# Reshaping a nanobody against a Ruminococcus WXG100 protein

The target is a WXG100 family type VII secretion protein from Ruminococcus: MSEHTIRAQTEHPEEAILAFSKELGEYVDTMSRLFLQLKQEHANMHDFWRGEQYDRFSAFLDATVADAVKQLKLLHAMEGDLARKAKLLREAQRQ

The starting binder is a nanobody: QVQLQESGGGLVQAGGSLRLSCAASGNTNNLYVMGWYRQAPGKEREFVAAIFGRGEILYADSVKGRFTISRDNAKNTVYLQMNSLKPEDTAVYYCASIFDGYWGQGTQVTVSS

Computed backbone of the complex, before any changes:
Amino acid sequence: MSEHTIRAQTEHPEEAILAFSKELGEYVDTMSRLFLQLKQEHANMHDFWRGEQYDRFSAFLDATVADAVKQLKLLHAMEGDLARKAKLLREAQRQ
Amino acid sequence: QVQLQESGGGLVQAGGSLRLSCAASGNTNNLYVMGWYRQAPGKEREFVAAIFGRGEILYADSVKGRFTISRDNAKNTVYLQMNSLKPEDTAVYYCASIFDGYWGQGTQVTVSS
Repeated sequence: MSEHTIRAQTEHPEEAILAFSKELGEYVDTMSRLFLQLKQEHANMHDFWRGEQYDRFSAFLDATVADAVKQLKLLHAMEGDLARKAKLLREAQRQ
Repeated sequence: QVQLQESGGGLVQAGGSLRLSCAASGNTNNLYVMGWYRQAPGKEREFVAAIFGRGEILYADSVKGRFTISRDNAKNTVYLQMNSLKPEDTAVYYCASIFDGYWGQGTQVTVSS
């Protein structure tokens, strides 16, 4: 974290929480996209590659993506929770 | 429990355009990766496009530059704008919440030559 980012977080905590929530959401989007893209590229290979080795790799890939998606869903929920916390802090400062 | 309902399919001439809509209802919290798949007769269902919670987008190579996916979170609706349609685009189009496993019932798109 840069010195500018650290200073902004200490002066405006609700803004710092929102900034982190945004970065977390961008990370979740990027990772989700890369896993979906990997699955799509693997599915496209079925036009040229068939058989037991393909099926075993497909099963491994499906299991790997399922595990990763489980964790990404948790991070997505955390993103939402952080955004809600920041809104509550903002409303408290206005009152 | 989420219901997905597609609309906007129909018959169109090659080179034409259609806009598909997918309305989500029910417990729609945490639907962050939405997308479209299609299935032509005798073929496997194939990926078309996806849109992610912060607006990242992924397209199948066969539709890049012709199709545009977009999302209106306030309406819980995902759109697929299909331009420069070809007979090869003829299929049943399905809306999906990709990682949650929810699917719509599909809408037919037929592109005549």

Numbering runs sequentially along each chain and follows no antibody scheme. Every structure and binding outcome here is a computed prediction, not a measurement.

The site lies on the target's helices. The binder's CDR2 loop hydrogen-bonds to target D29, largely through its backbone, while binder F47, F52, L58 and I98 gather around target L36. In CDR1, Y32 rests against target V28 and H76, and CDR3 reaches target V69 and K73. Each mutant is built on and compared with the template, the best design so far. Substitutions are always in the binder.

1. Introducing F52D/G53L into CDR2 sharply lowers predicted affinity. In the template, F52 lies against target D29, S32, R33 and L36, and the G53 backbone bonds to D29. The mutant cannot be placed reliably. An acid beside target D29 or crowding at position 53 could be responsible.

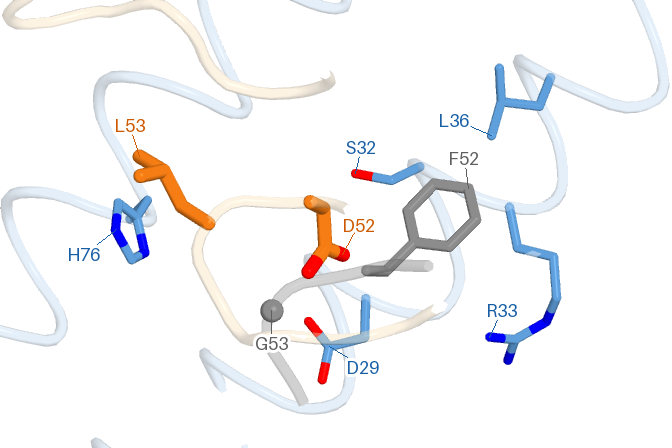
F52D/G53L near target D29, S32, R33 and L36, with old side chains gray, new ones orange and target residues blue. Only one of the repeated predictions is pictured each time, with dashes for its possible hydrogen bonds; the text goes by what most predictions agree on, which may be fewer bonds.

2. The computed binding call for I57V in CDR2 is essentially no change. Either side chain only grazes target R33, which may be why losing a methyl group matters little, even though binder E56 and F99 shed hydrogen bonds. The template keeps isoleucine.

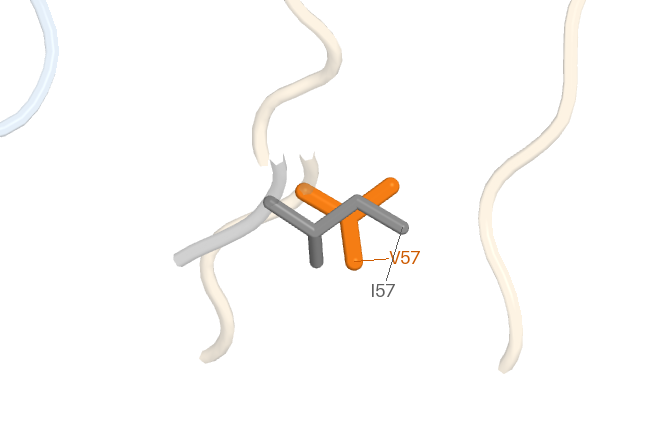
I57V, with no target residue close enough to draw.

3. Should G53R be made, recognition of the target is expected to deteriorate. Arginine trades glycine's backbone bond for salt bridges to target D29 and E79 and a hydrogen bond to H76. However, binder Y32, F52 and R54 each give up a contact, suggesting that its bulk unsettles the neighbors.

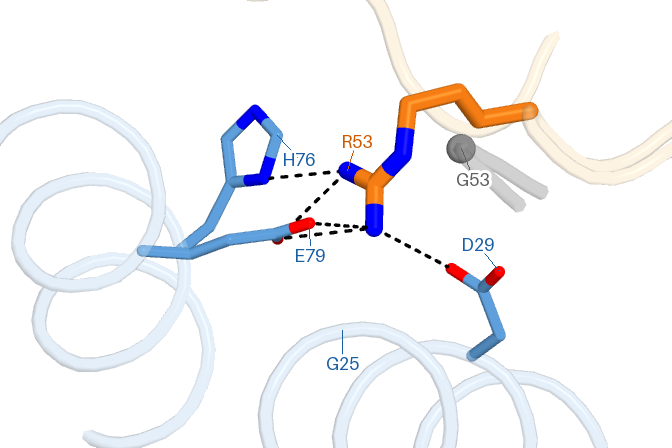
G53R among target G25, D29, H76 and E79.

4. For F99V in CDR3, the predicted verdict is a large loss. Phenylalanine covers target S32 and V69 while its backbone bonds to K73. With valine, no dependable complex emerges, probably because it is too short to fill that space.

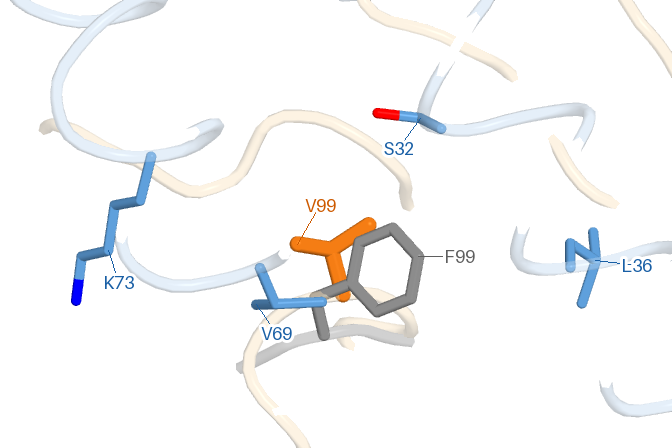
F99V beside target S32, L36, V69 and K73.

5. Mutant R54K/E56S behaves as an improved binder in the prediction and becomes the template. In CDR2, lysine preserves arginine's salt bridge to target E79 and backbone bond to D29. Serine gives up glutamate's salt bridge to target R33 and hydrogen-bonds to D29. Removing an acid next to that aspartate may help, though neither substitution is tested alone.

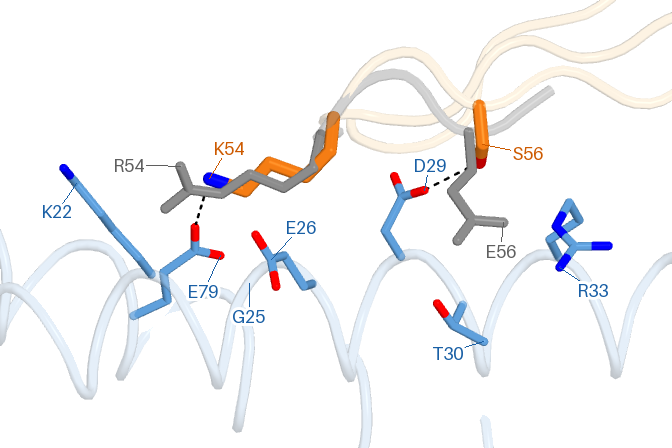
R54K/E56S with target G25, D29, R33 and E79.

6. Introducing Y32V/V33I/S56T lowers predicted affinity. In CDR1, V32 still touches target H76 but loses tyrosine's packing against V28 and its hydrogen bonds to D29. I33 now meets target S32, and T56 exchanges a hydrogen bond for packing against target D29 and R33. The additions apparently fail to cover the losses.

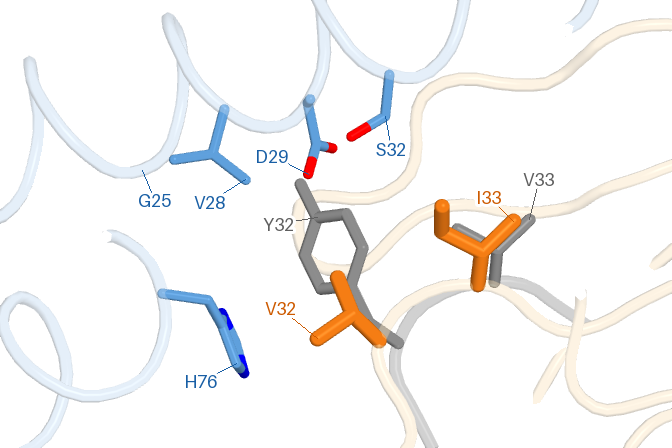
Y32V/V33I near target V28, D29, S32 and H76.

7. The computed call for F52A/S56H/F99T is a large loss. Gone are the rings that meet target L36 and V69, along with the serine that bonds to target D29. No reliable binding mode is found, so the missing aromatic surface is a likely but unproven cause.

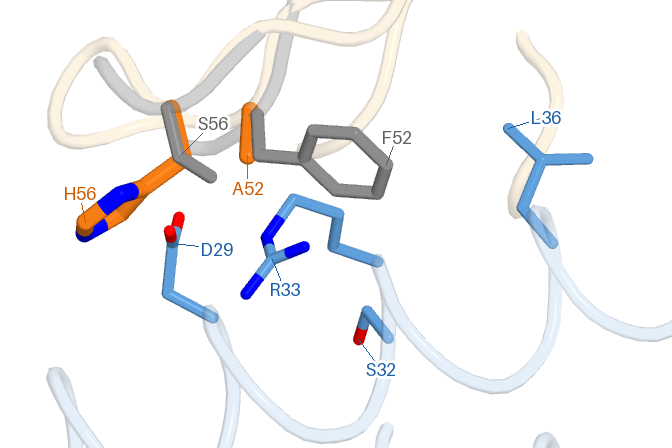
F52A/S56H laid onto the template's pose, with target D29, S32, R33 and L36.

8. With K54H/I98F/D100Y, recognition is expected to deteriorate. H54 reduces the salt bridge with target E79 to a hydrogen bond, Y100 replaces the bridge to target K73 with packing, and F98 meets target L36 as isoleucine does. Binder S56 also releases target D29. The individual costs cannot be separated here.

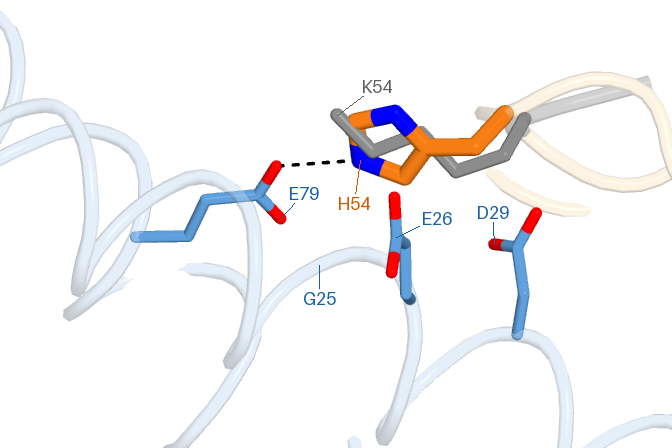
K54H with target G25, E26, D29 and E79.

9. For Y32F, the predicted verdict is neutral, and the template stands. Without the hydroxyl, the ring loses its hydrogen bonds to target D29 but adds L72 and K73 to its contacts with V28 and H76. This looks like an even trade of polar bonding for packing.

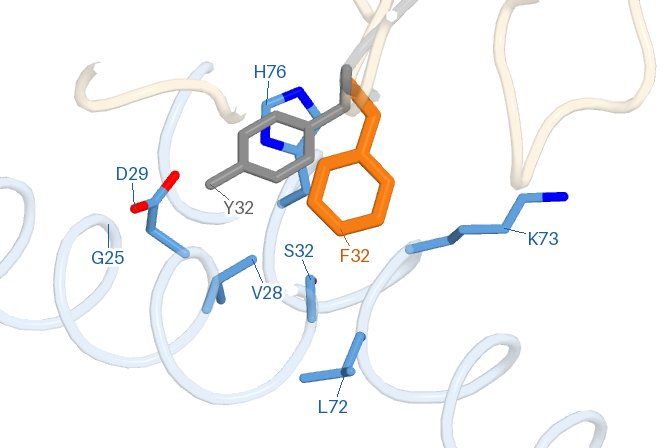
Y32F among target V28, D29, L72, K73 and H76.

10. Mutant Y32D/F52L/G55P is modeled as roughly equivalent to the template and is not kept. D32 and P55 make no lasting contact, and L52 holds target S32 and R33 but loses L36. Binder L31 settles against target L72, K73 and H76, perhaps compensating for the missing tyrosine.

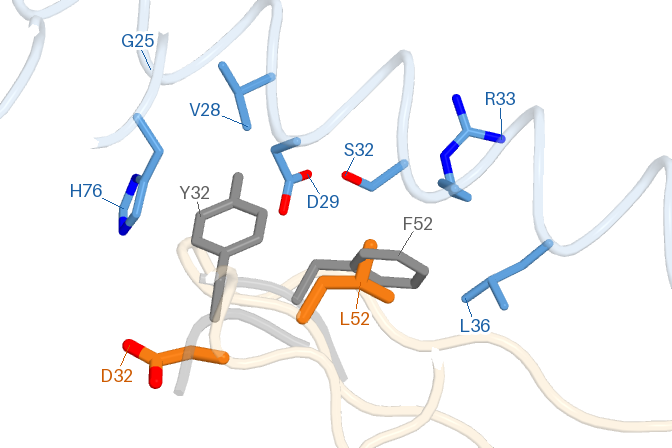
Y32D/F52L near target V28, S32, R33, L36 and H76.

11. Introducing D100H into CDR3 raises predicted affinity, giving a new template. Aspartate's salt bridge with target K73 gives way to histidine packing against the same lysine. The bridge is evidently dispensable, although the contacts alone do not explain the gain.

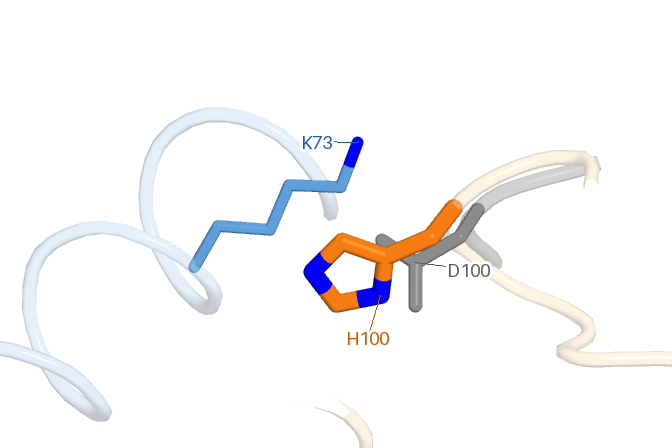
D100H beside target K73.

12. The computed call for Y32F/G53S/K54A is no real change, so the template stays. F32 spreads onto target S32, L72 and K73, and S53 adds a hydrogen bond to target D29. A54 forfeits the salt bridge to target E79 and the packing against G25 and E26. These effects may cancel.

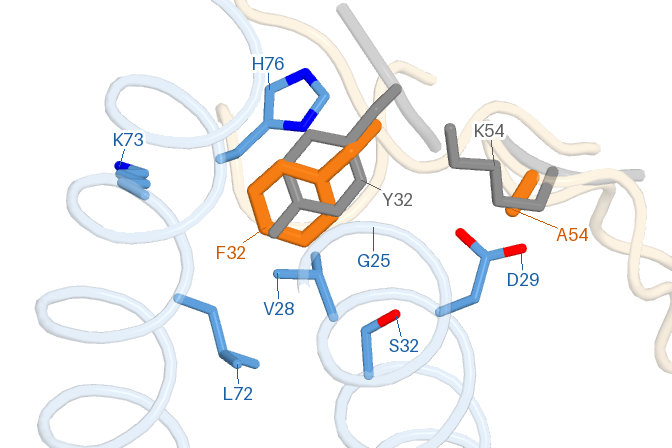
Y32F/K54A with target G25, V28, D29, L72 and H76.

13. Should L58V be made in CDR2, recognition is expected to deteriorate severely. Leucine leans on target L36 and Q37, whereas the valine mutant finds no convincing placement. Valine is also hydrophobic, but it is shorter and branches nearer the backbone, so reach and shape seem to matter.

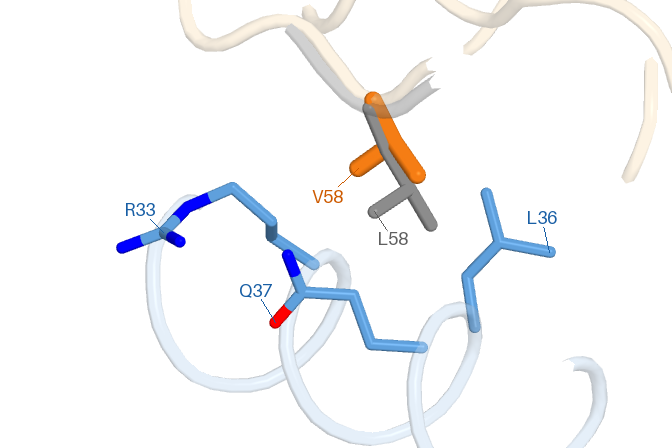
L58V near target R33, L36 and Q37.

14. For N29S/Y32F/I57L, the predicted verdict is a gain, and all three carry forward. In CDR1, S29 makes a backbone hydrogen bond to target H76, which asparagine only brushes. F32 again adds target S32, L72 and K73, while L57 stays at the fringe by target R33. Y32F alone is neutral on an earlier template, so the benefit may depend on its companions.

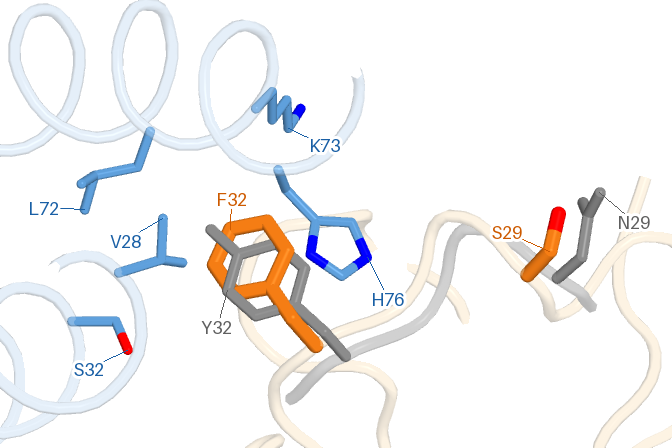
N29S/Y32F with target V28, S32, L72, K73 and H76.

15. Mutant L31I/G53S/F99W behaves as an improved binder in the prediction and becomes the template. W99 keeps phenylalanine's contacts and extends to target F35, L36 and V65. I31, like leucine, only skims target H76. S53 loses the backbone bond to target D29, while binder G55 and S56 gain such bonds. Fuller coverage of the hydrophobic patch is a plausible cause, though F99W is not isolated.

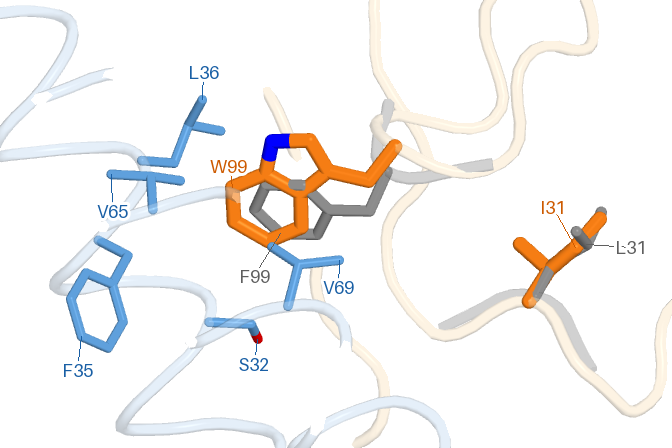
L31I/F99W with target S32, F35, L36, V65 and V69.

16. Introducing F52I/S53G/L58R greatly lowers predicted affinity. I52 retains phenylalanine's partners, G53 remains marginal, and R58 adds a hydrogen bond to target Q40. Elsewhere, binder S29, F32 and F47 lose contact with target H76, S32 and L36, respectively. That hints at a poorer overall fit but hardly explains the size of the drop.

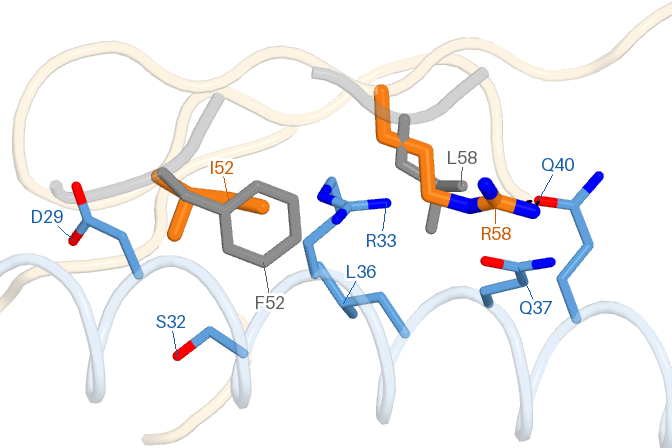
F52I/L58R among target D29, R33, L36, Q37 and Q40.

17. The computed call for S53M/L58Y is a loss. Both larger residues gain contacts, M53 with target D29 and H76, and Y58 with target Q40. Yet binder G55 and S56 lose their backbone bonds to target D29, suggesting that the added bulk displaces CDR2.

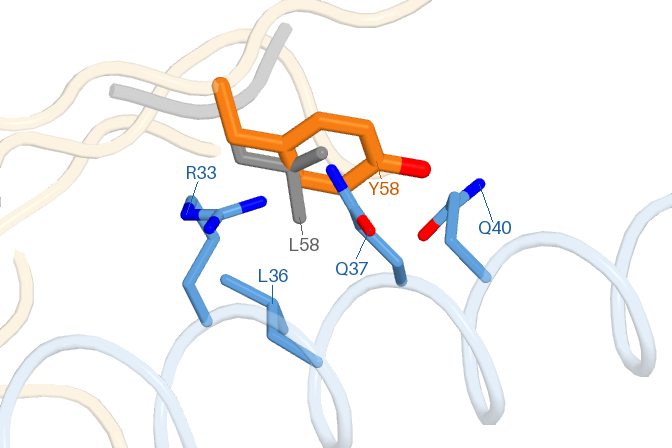
L58Y beside target R33, L36, Q37 and Q40.

18. With L58Q, recognition is expected to deteriorate. Glutamine keeps leucine's contacts with target L36 and Q37 and bonds to the Q37 backbone. Binder S53 gains a backbone bond to target D29, but G55 and S56 lose theirs. A polar amide probably suits the surface of target L36 less well than leucine does.

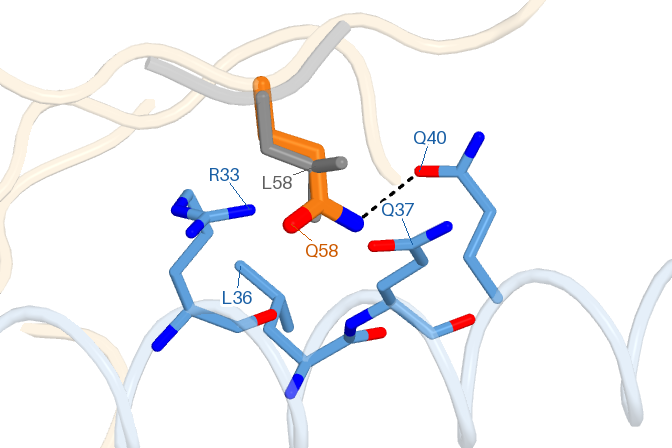
L58Q beside target R33, L36, Q37 and Q40.

The best design overall is mutant 15, which carries N29S/L31I/Y32F/G53S/R54K/E56S/I57L/F99W/D100H relative to the start. It has a confidently modeled interface and is predicted to bind far better than the starting nanobody.

Its sequence is: QVQLQESGGGLVQAGGSLRLSCAASGNTSNIFVMGWYRQAPGKEREFVAAIFSKGSLLYADSVKGRFTISRDNAKNTVYLQMNSLKPEDTAVYYCASIWHGYWGQGTQVTVSS

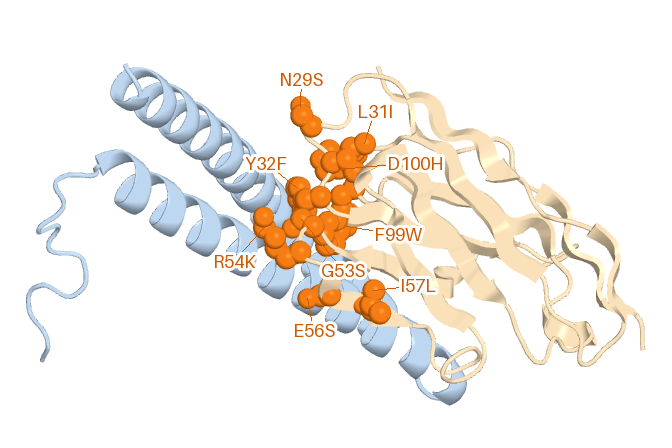
The final complex, with the target pale blue, the binder pale orange and side chains that differ from the start as orange spheres.

The predictions favor a binder that covers this target's hydrophobic surface with well-fitted side chains. That means a large aromatic at binder position 99, where tryptophan reaches target F35, L36, V65 and V69, and leucine at 58 against target L36 and Q37. Binder F47, F52 and I98 complete the cluster, although leucine at 52 is tolerated in one combination. Phenylalanine at 32 covers target V28, L72 and H76, but that position appears more forgiving.

Around target D29, the predictions favor a compact CDR2 that offers backbone hydrogen bonds, with glycine or serine at 53 and serine at 56, the latter introduced together with lysine at 54 facing target E79. At binder position 100, histidine is preferred to aspartate against target K73. The changes to avoid are a small residue at 99, bulk at 53, replacement of leucine at 58, and probably a tiny or acidic residue at 52. An extra salt bridge or hydrogen bond brings no assured gain in predicted binding, particularly when neighboring contacts are lost.